The target is a MoaD/ThiS family protein.

Target sequence: MMRIILNAFSFLRDTLRLQGIEPIEAPMEITPPCDVHTLIATLGLKPEEVEAVFINRVVMPKETLLKDNDRVALLPPGTPGSYRLMLGIKDASGA

Starting nanobody, numbered sequentially along the chain: EVQLVESGGGVVQPGGSLRLSCAASGSTFIPDLMAWYRQAPGKQRELVALIRISGISKSADSVKGRFTISRVNAKDTVYLQMNSLRPEDTALYYCYMENEKIWGADRYWGQGTLVTVSS

Predicted structure:
């Protein structure tokens, strides 16, 4: 088992809360090996519900294997640009 | 300091109705999210319903069709209309408000208002 810190934003917070999953700065145990696709499925989320993934504040592909103590942030489609700027995050297009 | 002030709890018979309200005081803001949670004795606190600043709302399956959440942004106030109450709805109901931050959120909880449904 390894542990990550889960963050979800915007409407993903709502979805996770309704499932009884804490969406903010939440420790979570996972079974390695686990990529982000597997994490999304484990959380009961559809792939299209997650537009972007940040691992340790860096935009990463969903194929990235998670490591112990990774801080993982999941962003849904339609997250406002000002919100992304406040997080210090640029999208994958290089903005 | 923002404080959440809840009201509207009480004792009702099964099938009855109650309306909970909760207002933020201290400073003017419009929370991104307002919600109601509940905790029955010996159980974990659970989300009952949430409503976003846009008016989009969601409810737990256990209360769908019976409970309605609403908000008045100008007053930083959230309501929970509870109809067709059942004994299993007996719980301490907490108001919750949230503003998203860079990592995490500013989160505010009320003290809770007791709802008892018994014959």

All structures and binding changes here are computed predictions for each variant, not measurements.

In our computational screen, changing the binder's E to R at position 98 and I to V at position 102, both in CDR3, is predicted to weaken binding sharply. E98 forms salt bridges with target R13 and R17, while I102 only grazes target F9, M86 and L87. The variant cannot be placed reliably. Putting a positive charge beside two arginines is the likelier cause, though the substitutions are not tested separately.

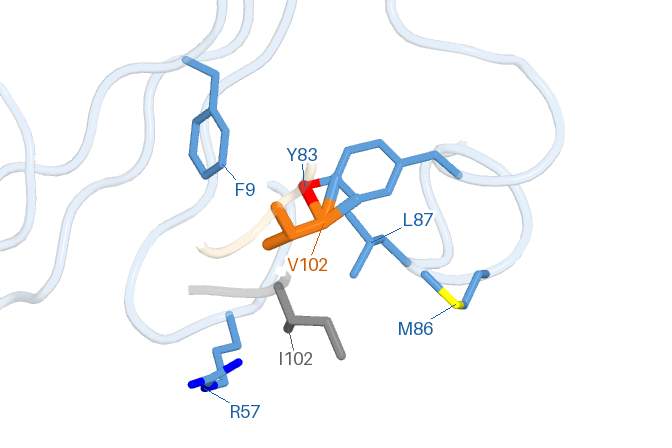
I to V at position 102 near target F9, M86 and L87, with the old side chain gray, the new one orange and target residues blue. In every panel, a dashed line is a polar contact in that particular model; the text goes by what most predictions agree on, which may be fewer bonds.

Introduce I to L at position 102 alone and what you get is essentially no shift in predicted binding. Leucine settles against target M86 and L87, which isoleucine only brushes. The two are similar in size and hydrophobicity, which may make the exchange easy. The starting sequence remains the working design.

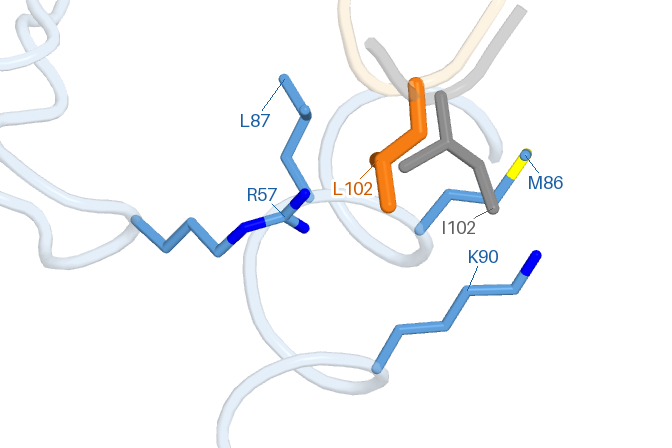
I to L at position 102, with target R57, M86, L87 and K90.

Under G to N at position 104 and R to I at position 107, both in CDR3, the predicted affinity hardly moves. N104 keeps glycine's backbone hydrogen bond to target R13 and adds contact with target E25. I107 gives up arginine's salt bridge to target E22 and most of its packing on target I24. Either these changes offset each other or neither matters much, and the pair is not kept.

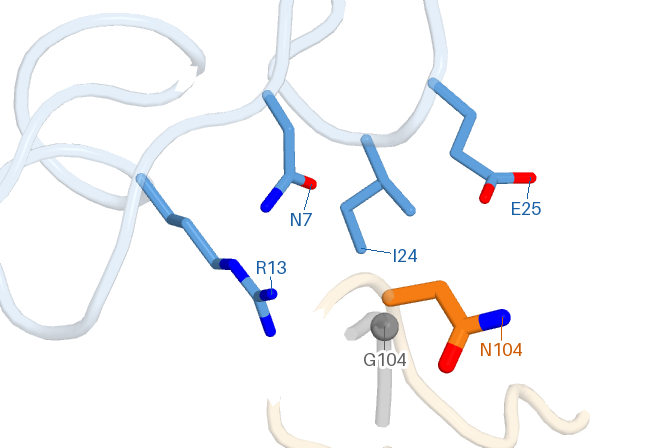
G to N at position 104, with target N7, R13, I24 and E25.

Predicted binding after R to I at position 52, in CDR2, is weaker. R52 lies against target S10, hydrogen-bonds to its backbone and forms a salt bridge with target D14. Isoleucine can make neither polar interaction, which probably explains why the model finds no dependable pose. R52 stays.

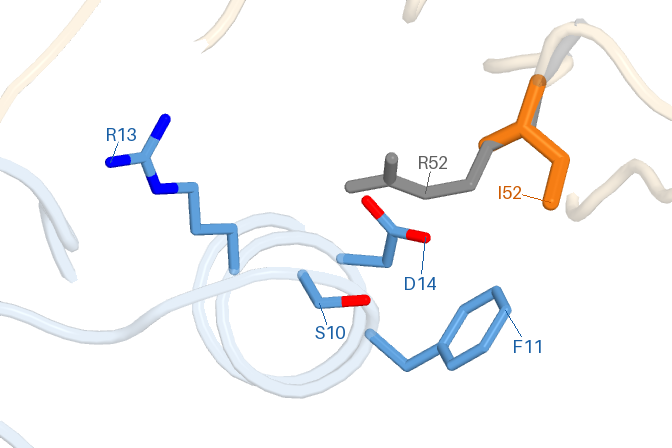
R to I at position 52, overlaid on the earlier design's pose, with target S10, F11, R13 and D14.

Versus the working design, a variant with L to N at position 33 and I to L at position 102 is predicted to bind worse. Its placement is uncertain. Since L102 alone is neutral, suspicion falls on position 33 in CDR1. L33 makes only slight contact with target D14 and R17, so its contacts do not explain the decline. Neither substitution is kept.

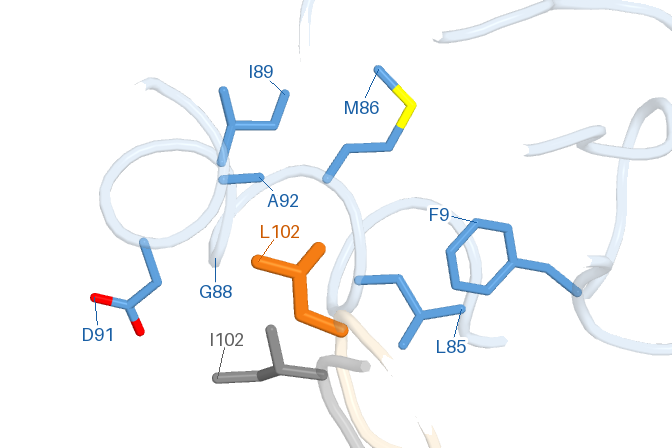
I to L at position 102, with target F9, L85, M86 and G88.

In our computational screen, G to K at position 104 is predicted to strengthen binding. The local contacts do not show why: glycine's backbone hydrogen bond to target R13 disappears, and lysine merely skims target R13 and I24. Elsewhere, binder W103 gains packing on target L87, while binder Y96 loses its hydrogen bond to target R17. Replacing a flexible glycine may change how CDR3 sits. This variant becomes the working design.

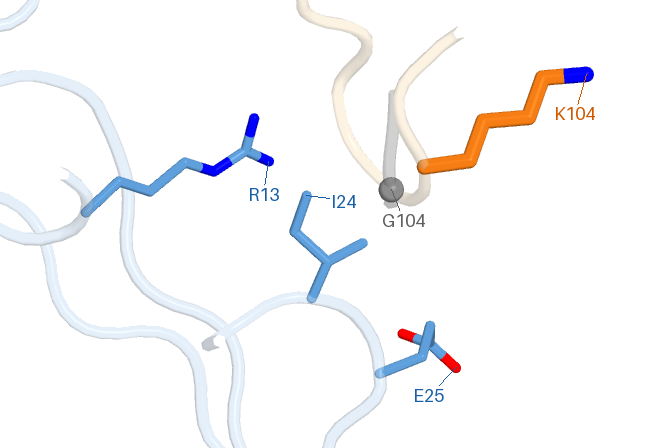
G to K at position 104, with target R13, I24 and E25.

Introduce L to Q at position 33 and I to E at position 102, and the model predicts a decline in binding. Q33 gains a hydrogen bond to target D14. However, I102 by now rests on target F9, Y83, M86 and L87 and makes a backbone hydrogen bond to target R13, and glutamate retains only the M86 contact. A charge plausibly suits this hydrophobic patch poorly, although Q33 may share the blame. Both are dropped.

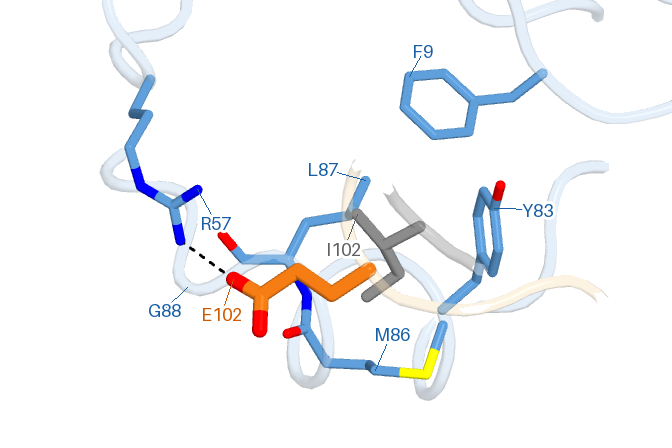
I to E at position 102, with target F9, Y83, M86 and L87.

Under K to Y at position 101 and W to Y at position 103, both in CDR3, the predicted affinity moves steeply upward. Y101 preserves lysine's backbone hydrogen bond to target R13 and adds packing on target R84 and G88. Y103 keeps tryptophan's contacts with target N7 and R57 but trades F9 and L87 for the strand residues R71 and A73. Binder E98 also gains a salt bridge to target R13. Tyrosine rings can lie against arginine side chains, which may help at both sites, but the credit cannot be divided. Both substitutions enter the working design.

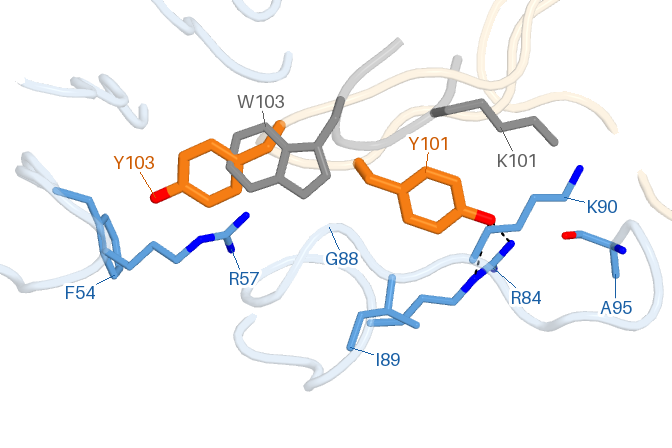
K to Y at position 101 and W to Y at position 103, with target F54, R57, R84 and G88.

Predicted binding after E to P at position 98 and I to T at position 102 is much weaker, and no trustworthy pose emerges. Proline cannot make the salt bridges to target R13 and R17, and it constrains the backbone. Threonine offers less hydrophobic surface to target F9 and L85 than isoleucine does. Either loss could be responsible, and the working design is unchanged.

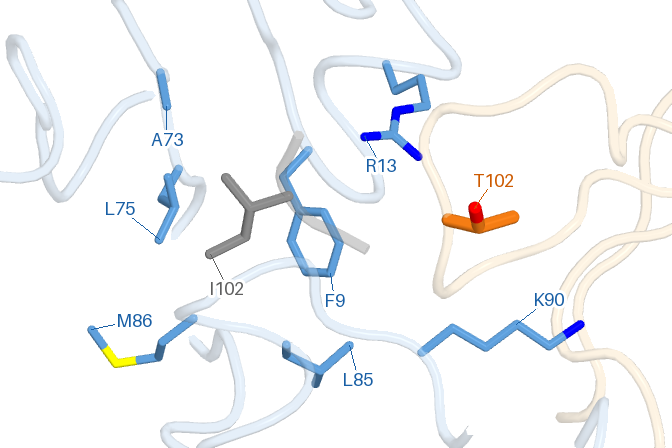
I to T at position 102, overlaid on the earlier design's pose, with target F9, R13, L75 and L85.

Versus the working design, a variant with F to S at position 29 and Y to K at position 101 is predicted to bind far worse. Position 29, in CDR1, has no lasting target contact with either residue. K101 keeps the backbone bond to target R13 but loses the packing on target R84 and G88. The binder shifts, and its R52 leaves target S10 and approaches the like-charged target R17. Losing the tyrosine is a plausible cause, though F29 could support the binder's own structure. Neither substitution is kept.

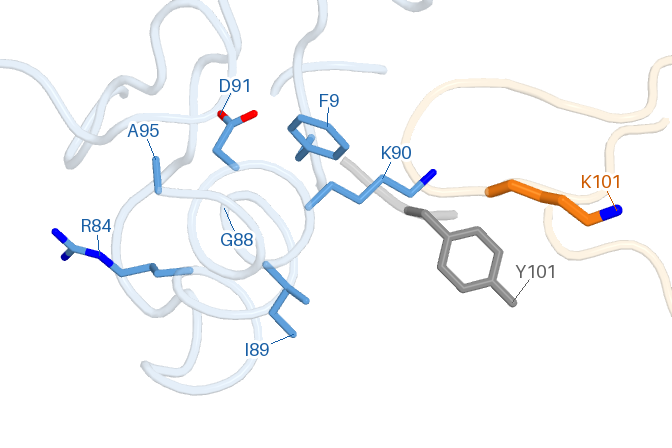
Y to K at position 101, with target F9, R84, G88 and I89.

In our computational screen, K to L at position 104 with Y to N at position 108 is predicted to weaken binding greatly. K104 lies only lightly against target R13 and I24, and Y108, also in CDR3, has no consistent target contact. The variant has no reliable pose, and the old contacts do not explain why. Both are discarded.

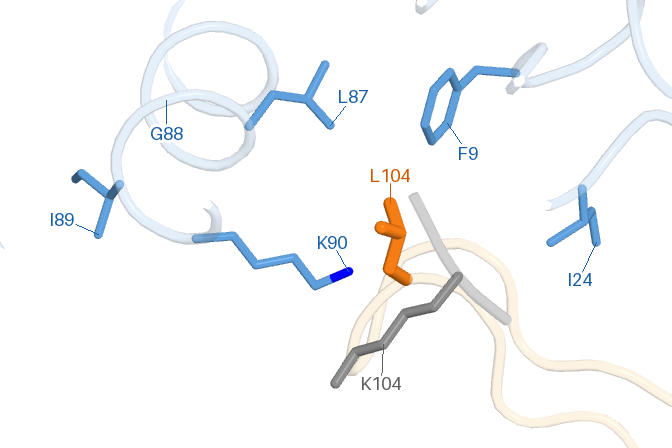
K to L at position 104, with target F9, I24, L87 and G88.

Introduce Y to F at position 96 and R to I at position 107, both in CDR3, and what you get is an improvement in predicted binding. F96 packs against target R17, which tyrosine by this stage only brushes. I107 forfeits the salt bridge to target E22 but also removes a positive charge close to target R17. Better packing and less repulsion around that arginine could both contribute. The pair joins the working design.

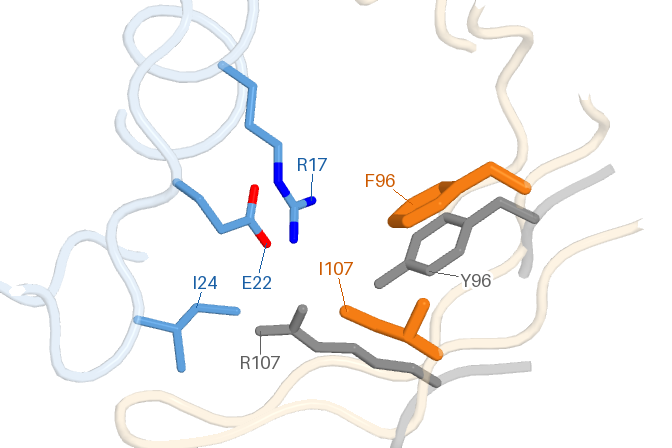
Y to F at position 96 and R to I at position 107, with target R17, E22 and I24.

Under E to Y at position 100 and Y to E at position 103, the predicted affinity moves far downward. In CDR3, E100 touches target F9, hydrogen-bonds to the target S10 backbone and forms a salt bridge with target R13, while Y103 covers target N7, R57, R71 and A73. The exchange preserves net charge, yet the model cannot settle on a pose, suggesting that the placement of acid and ring matters. It is not kept.

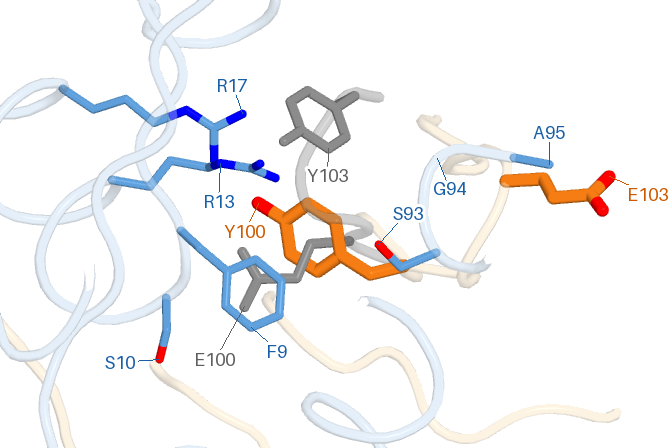
E to Y at position 100 and Y to E at position 103, overlaid on the earlier design's pose, with target F9, S10, R13 and R17.

Predicted binding after L to W at position 33 and Y to M at position 101 is far weaker. W33 adds a hydrogen bond to target D14 and packing on target R17, and M101 retains the backbone bond to target R13. However, binder E100 and I102 both lose contact with target F9, and I102 loses its backbone bond to target R13. Loosening CDR3 may outweigh the new contacts. Both substitutions are dropped.

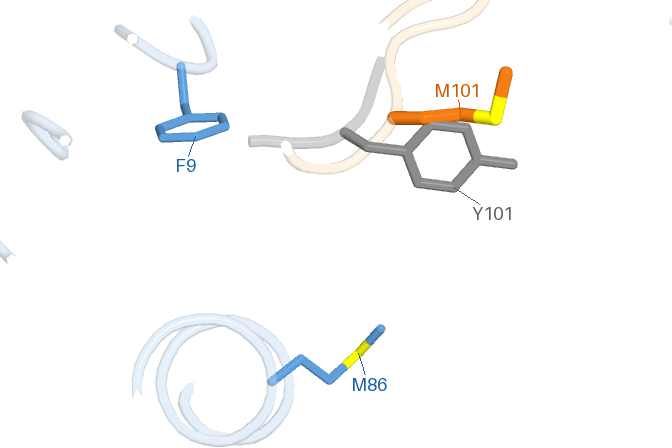
Y to M at position 101, with target F9 and M86.

Versus the working design, a variant with S to I at position 59 and I to Y at position 107 is predicted to bind much worse. S59, in CDR2, just reaches target L18, and I107 just reaches target R17 and E22. Both replacements are bulkier, so crowding is possible, but without a dependable pose the cause is unclear. The working design stands.

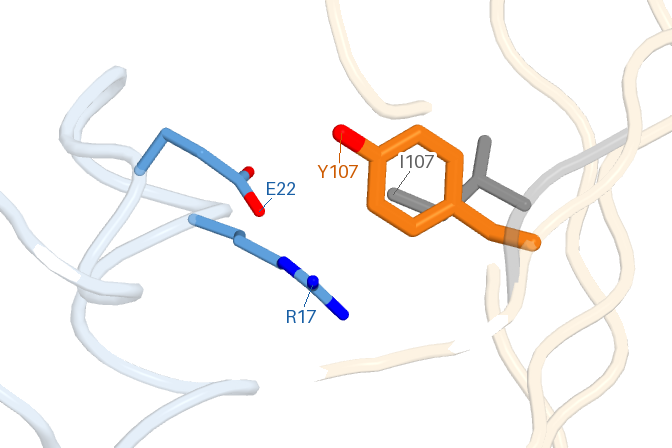
I to Y at position 107, with target R17 and E22.

In our computational screen, Y to G at position 101 is predicted to weaken binding severely. The backbone hydrogen bond to target R13 disappears, as does the one from binder I102. Binder E100 also loses target F9, and binder Y103 loses target R71. This lone substitution isolates the position: tyrosine appears to hold its neighbors in place, consistent with the declines in the variants that replace it with lysine or methionine. Y101 stays.

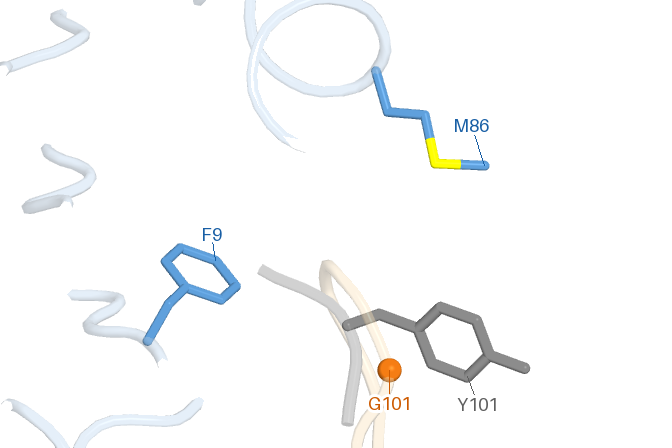
Y to G at position 101, with target F9 and M86.

Introduce F to Y at position 96 and Y to W at position 103, and the model predicts a large decline in binding. Both restore starting residues. Y96 hydrogen-bonds to target R17 where phenylalanine packs against it, and W103 keeps tyrosine's contacts while adding target F54 and V72. The contacts do not explain this result, a reminder that touching more of the target need not improve a prediction. Neither is kept.

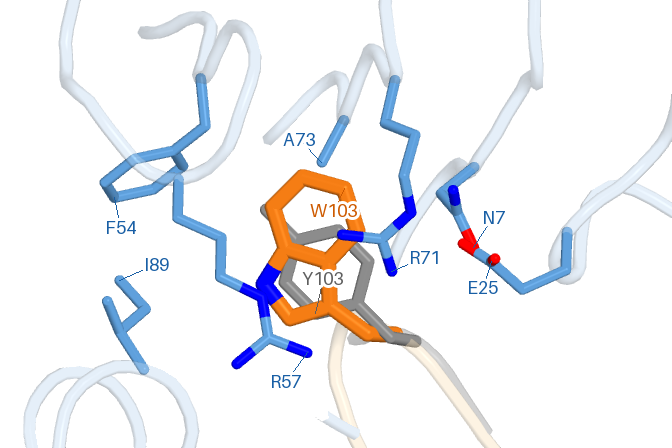
Y to W at position 103, with target N7, F54, R57, R71 and A73.

The best design overall carries Y to F at position 96, K to Y at position 101, W to Y at position 103, G to K at position 104 and R to I at position 107. It is predicted to bind far better than the starting nanobody, with a confidently modelled interface.

Final sequence: EVQLVESGGGVVQPGGSLRLSCAASGSTFIPDLMAWYRQAPGKQRELVALIRISGISKSADSVKGRFTISRVNAKDTVYLQMNSLRPEDTALYYCFMENEYIYKADIYWGQGTLVTVSS

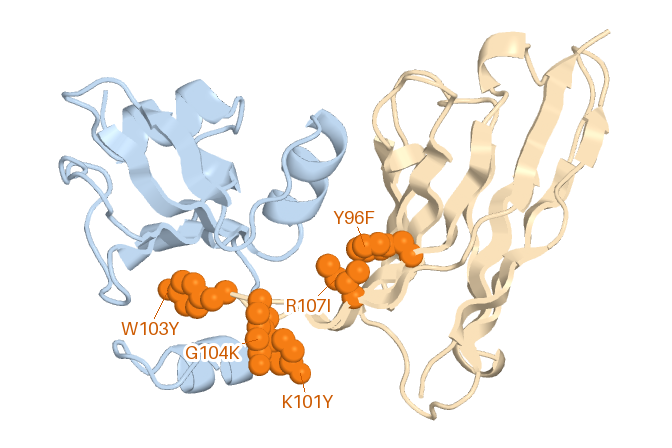
The whole final complex, with the target pale blue, the binder pale orange and side chains that differ from the start as orange spheres.

The predictions favor a binder that answers the charges on the target's helix: acidic E98 and E100 facing target R13, with E98 also reaching target R17, and basic R52 pairing with target D14 and the S10 backbone. Around these, binder L47 and F96 pack on target R17, L50 on target D14 and I56 on target F11, while K58 contacts target T15 and L18.

In CDR3, they favor tyrosine at 101, an aliphatic residue such as isoleucine at 102 against target F9 and L75, and tyrosine at 103 against target N7, R57, R71 and A73. Lysine is preferred to glycine at 104, and a modest uncharged residue appears to suit 107. The predictions argue against removing R52 or Y101. With less certainty, because these substitutions come in pairs, they also discourage losing either acid, making position 102 polar, replacing L33 or adding bulk at 103 or 107.